The binder in this study covers a patch made of a loop, the neighboring strands and one side of a helix on an amidohydrolase from Ktedonobacteraceae. All structures and outcomes here come from computation, and no affinity has been measured.

Target: MKQQGIGLGLGLGLDLETMTAQDVVDRQLQAYNAHDLEAFLACYSPTVMVALHPGGQILDEGLEALRLSYAKLFTECPHLHAHITRRITSENLIIDEEEVEGLVDGPSVRSIVMYEVADGLITRTWFVE

Starting nanobody: DVQLVESGGGSVQAGGSLRLSCAASGRISDLNFVAWFRQAPGKEREFVVAIYISDGSTSYADSVKGRFTISVDNAKDTVYLQMNSLKPEDTAVYYCAASSFRNRPPPYPLYWGLGTQVTVSS

Structure prediction before any mutation:
């Protein structure tokens, strides 16, 4: 019955120790596009810091700030959808060029976002301007 | 933060042309995009066209493609909408709107002008 190189059972749903920074950010994007607030927040460190780059202005600090921002977003923007147009990966740093639809009728919003990942969680996010 | 002032509206017969202007109070180069929306009596506001400031790329609603052209004059911090071959269905209040990079984190609210009336008679 073992045919196509399928490993039996032991790794299913338990591959957390092999998650890359890219895997974490992708999981966060999937939750964002599903408008799943709890799954989205689960991708972030309790000490997460969201800031602008350059300059370092802090936008959100900690999970409760994120919860307030994204609860409002998911409620008000039922057609919200983001996709990645380009990605650069360097171990624990992910840089995404993305387009976000559904924030307003018509044009997408274009942005560059950088993520730092440690211990399977996003610890820093920078919105590049 | 950003103030937008529309001008150039008025009345014209079908087939005619108008050019709308949207003047920004700050540097237009600091914006993500500038867009035009319109709202006819009894209808919801709808997207018309946008221009992305960084690279000049544009997005048009199907109903205006080929008839409307958006452009930007960075030196004057002004966006223009050239409207040709106007139809009675184009009658609406036209609003300029912009998104800036400073609307972080999500959501990204738009800055809106007060609107300018366009009336196209048959």

Each chain is numbered sequentially, without an antibody scheme. The binder's CDR1, CDR2 and framework meet the target's D105 to R110, while CDR3 reaches target residues including L59, L73, L103 and F127. Each variant is compared with the parent, the best design so far.

## Variant 1

In CDR3, S99 has no steady contact and F101 rests on target E129. What does S99->L + F101->I do?

Result: The pair is predicted to be helpful and enters the parent. L99 packs against target V109, while I101 only grazes V109, R110, S111 and E129. The added nonpolar contact may explain the gain, though neither mutation is tested alone.

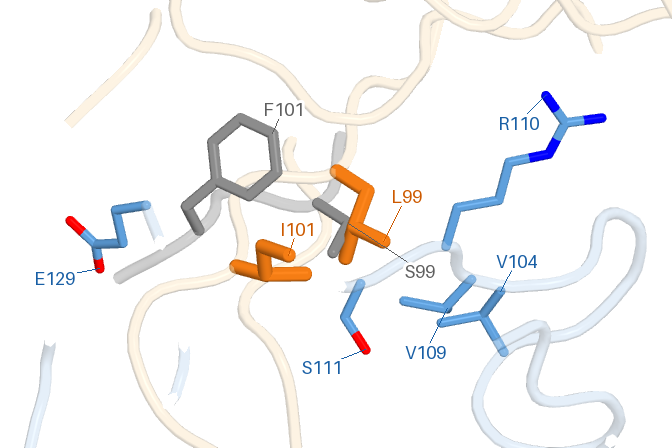
S99->L + F101->I near target V109, R110, S111 and E129, with old side chains gray, new ones orange and target residues blue. These views use one predicted model apiece and draw its polar contacts as dashes; a bond that most other predictions lack is treated as absent in the text.

## Variant 2

Y52 in CDR2 hydrogen-bonds to target S108, including its backbone, and lies against R110. CDR3's R102 brushes target L52 and E129. How does Y52->Q + R102->T fare?

Result: It scores far below the parent, with no reliable binding mode. Glutamine can hydrogen-bond, but may not replace the ring's packing.

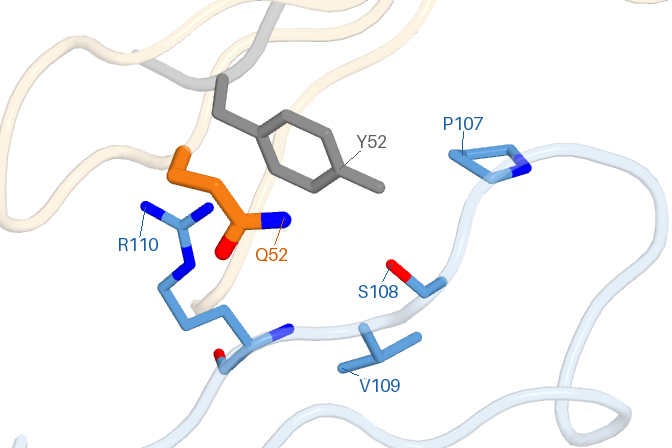
Y52->Q beside target P107, S108, V109 and R110.

## Variant 3

CDR1's F33 covers target V104 and P107, and CDR3's P106 touches target L73 and L103. What follows from F33->S + P106->V?

Result: The change is predicted to be very harmful, and the binder cannot be placed with confidence. Serine probably leaves the target's nonpolar loop residues uncovered, though valine may contribute too.

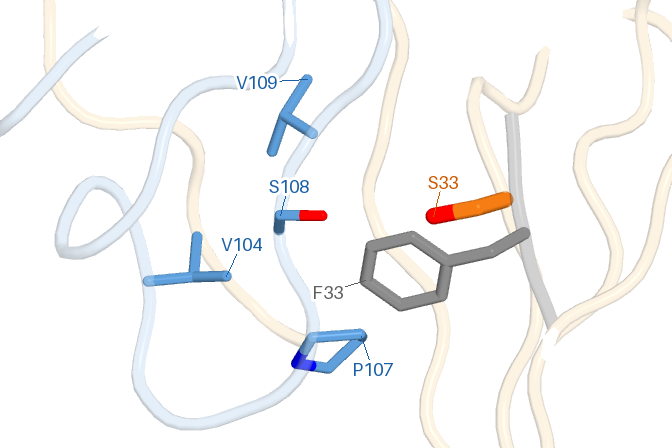
F33->S beside target V104, P107, S108 and V109.

## Variant 4

CDR3's R104 lies on target F127, and its neighbor P105 on the helix residues S69 and Y70. Where does R104->I + P105->A land?

Result: Above the parent, which it replaces. I104 meets target S111 and A105 takes over F127. Binder I101 also settles on target E129, and binder P106 on Y70. Removing a proline and a long, charged side chain may let CDR3 fit more closely.

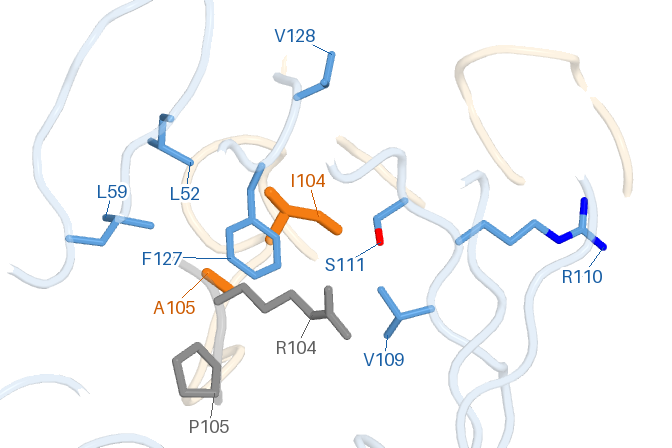
R104->I + P105->A near target V109, S111 and F127, with the old binder laid onto the new pose.

## Variant 5

A35 in CDR1 has no lasting contact, while Y108 in CDR3 packs on target L103. What is the effect of A35->S + Y108->K?

Result: This variant scores far below the parent. S35 skims target P107, and K108 hardly reaches L103 and V104. A positive charge may suit this nonpolar spot poorly, or the new hydroxyl may disturb the binder's own packing.

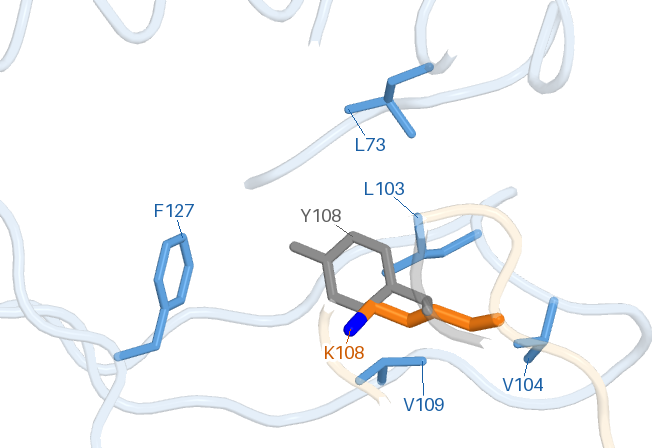
Y108->K near target L73, L103 and V104.

## Variant 6

CDR2's A50 sits against target P107, and CDR3's I104 against target S111. What happens with A50->G + I104->K?

Result: The pair is predicted to be strongly harmful, leaving the pose uncertain. Glycine removes the methyl group that meets the target's proline. Positive charge alone is a weak explanation, since the starting binder has arginine at 104.

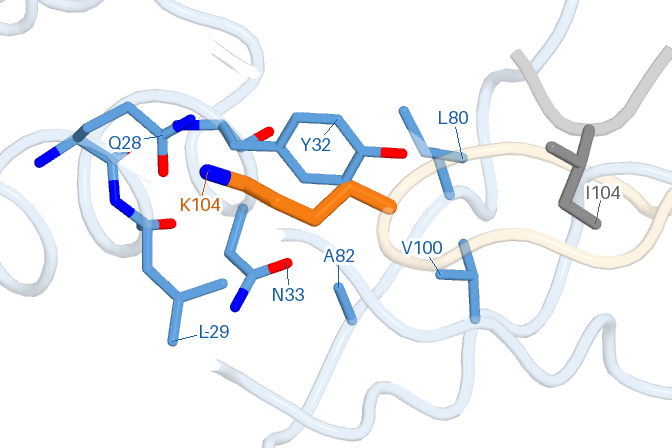
I104->K, with the variant laid onto the parent's pose and target Q28, L29, Y32 and N33 drawn.

## Variant 7

Binder L99 contacts target V109, and binder Y108 contacts L103. How does L99->W + Y108->L compare?

Result: It scores below the parent. W99 spans target L103 and V109, and L108 touches L73 and L103, but binder I104 and A105 lose S111 and F127. The bulky tryptophan may gain local packing by displacing the rest of CDR3.

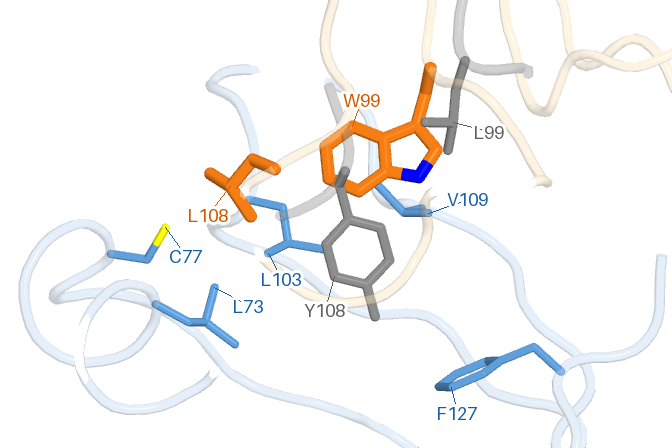
L99->W + Y108->L among target L73, L103, V109 and F127.

## Variant 8

In CDR3, A105 rests on target F127 and P106 on target Y70. What comes of A105->V + P106->D?

Result: The mutations are predicted to be helpful and are carried forward. The pose shifts, with V105 touching both Y70 and F127 and D106 making little contact. Binder P107 gains target K72 and E76, and I101 gains L52, while I104 leaves S111 and Y108 leaves L103. The benefit may come from reseating CDR3 along the helix.

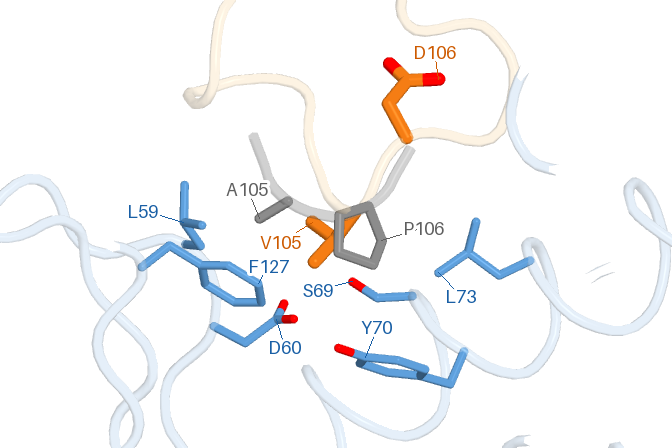
A105->V + P106->D near target S69, Y70, L73 and F127.

## Variant 9

Binder Y52 still holds target S108 and R110, and binder R102 now hydrogen-bonds to Q57. What does Y52->W + R102->Y bring?

Result: A score far below the parent's. W52 packs on target P107 and R110 and keeps the S108 backbone bond, but loses the other bond to S108. Y102 trades the Q57 bond for packing on target L52, and three other CDR3 contacts disappear. The damage could begin in either loop.

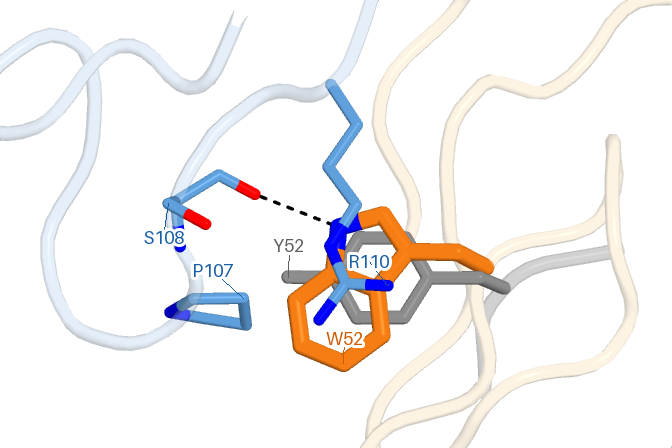
Y52->W beside target P107, S108 and R110.

## Variant 10

Binder F33 covers target V104 and P107, while the binder's own P107 lies along target K72, L73 and E76. How does F33->L + P107->A score?

Result: Far below the parent. L33 only brushes the target's P107 to V109, and A107 keeps K72 and E76 but loses L73. Both smaller side chains appear to give up nonpolar packing.

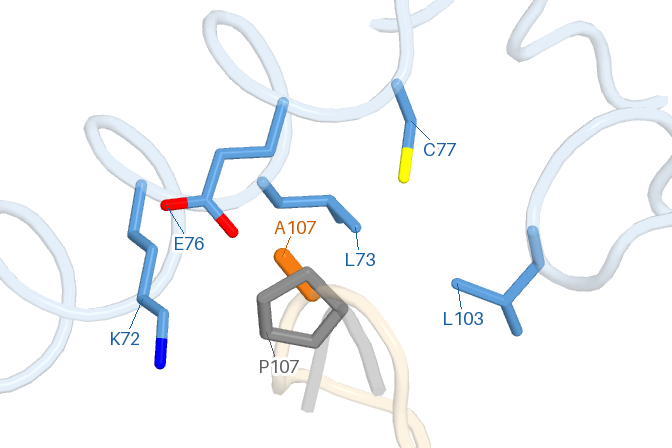
P107->A beside target K72, L73 and E76.

## Variant 11

Binder Y52 engages target S108 and R110, and CDR3's P109 packs against target L103 and V104. What should we expect of Y52->E + P109->Y?

Result: It is predicted to be very harmful, and no dependable pose emerges. Glutamate could in principle pair with R110, but lacks the flat ring. Tyrosine at 109 may also crowd the target's loop.

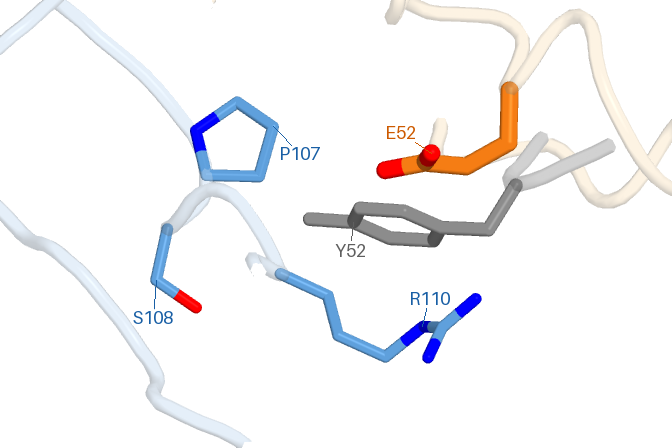
Y52->E beside target P107, S108 and R110.

## Variant 12

Binder V105 touches target Y70 and F127, and binder Y108 now hydrogen-bonds to E76. Which way does V105->A + Y108->D go?

Result: It scores above the parent and takes its place. A105 keeps Y70, binder I101 picks up F127, and D108 has no steady contact. Binder F37, I101 and P109 lose target D105, L52 and V104, respectively. These contacts do not readily explain the gain.

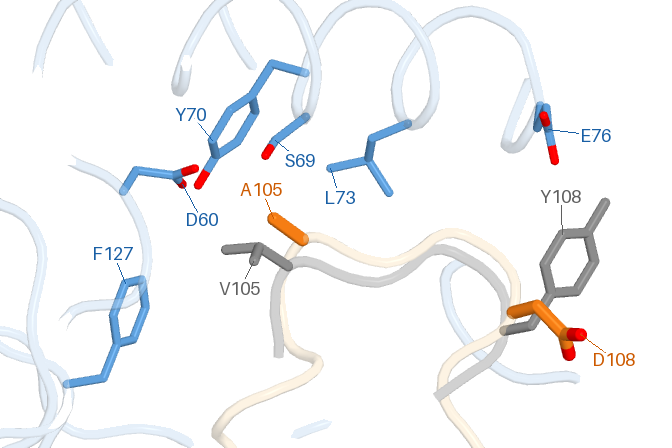
V105->A + Y108->D near target Y70, L73, E76 and F127.

## Variant 13

CDR2's S57 hydrogen-bonds to target R110, and CDR3's I101 packs against target S111, F127 and E129. What does S57->P + I101->K do to the design?

Result: The pair is predicted to be strongly harmful, even though binder D55 regains a salt bridge to R110. P57 loses the hydrogen bond, K101 retains only E129, and binder A105 leaves Y70. Lysine near a glutamate seems not to repay these losses.

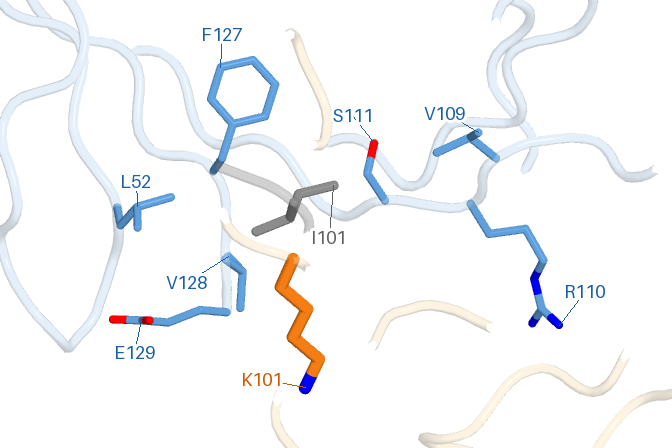
I101->K near target S111, F127 and E129.

## Variant 14

Binder Y52 bonds to the backbone of target S108 and leans on R110, while binder P107 meets target K72, L73 and E76. How does Y52->V + P107->W turn out?

Result: The variant scores far below the parent, without a trustworthy pose. Valine cannot supply the side-chain hydrogen bond, and tryptophan may be too large to sit against the helix.

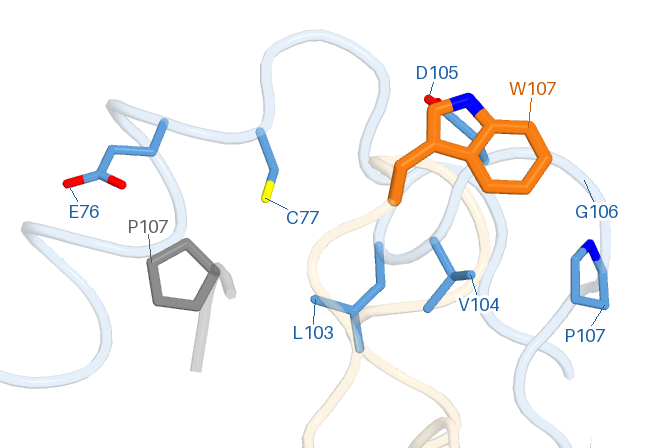
P107->W near target E76, C77 and L103, with the variant laid onto the parent's pose.

## Variant 15

Binder S57 bonds to target R110, and binder P109 rests on L103. What is the outcome of S57->N + P109->T?

Result: These mutations are predicted to be very harmful. N57 scarcely touches R110, T109 has no stable contact, and binder I101 loses F127. Asparagine may not match serine's bonding geometry, and threonine may loosen CDR3.

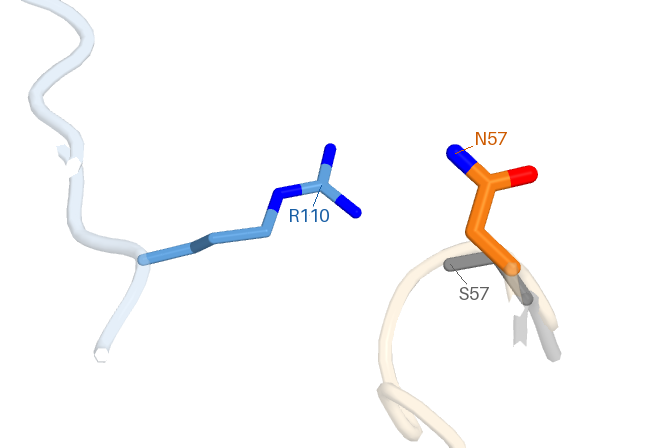
S57->N beside target R110.

## What the target wants

The best design is variant 12, which scores far above the start and has a confidently predicted interface. It carries S99->L + F101->I + R104->I + P105->A + P106->D + Y108->D.

Final nanobody: DVQLVESGGGSVQAGGSLRLSCAASGRISDLNFVAWFRQAPGKEREFVVAIYISDGSTSYADSVKGRFTISVDNAKDTVYLQMNSLKPEDTAVYYCAALSIRNIADPDPLYWGLGTQVTVSS

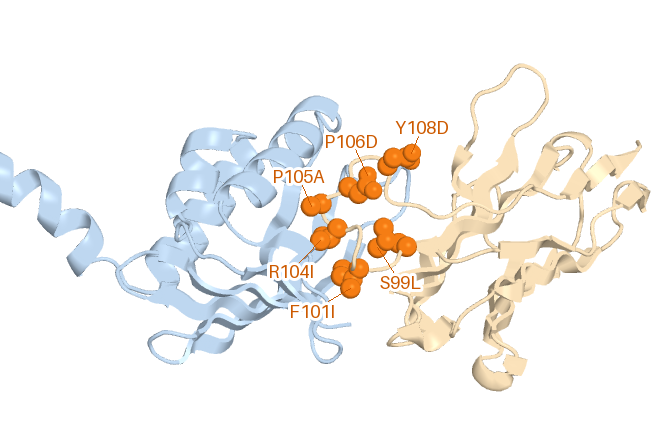
The final complex, with the target pale blue, the binder pale orange and side chains that differ from the start as orange spheres.

The predictions favor enclosing the target's P107 with binder F33, F47 and a small A50. Beside it, binder Y52 bonds to the S108 backbone and packs on R110, while N32 and S57 hydrogen-bond to R110.

In CDR3 they favor moderately sized aliphatic side chains: L99, I101 and I104 over target V109 and F127, and L110 on target V104. A small A105 meets target Y70, binder prolines at 107 and 109 cover the helix and L103, and R102 bonds to Q57. Aspartates at binder 106 and 108 are accommodated without steady contacts.

The predictions argue against replacing binder Y52, F33, S57, P107 or P109, against tryptophan at 99, and against lysine at 101, 104 or 108. Every mutation is tested with a partner, so these preferences remain inferences. The best supported is Y52, where all four replacements accompany a large predicted loss.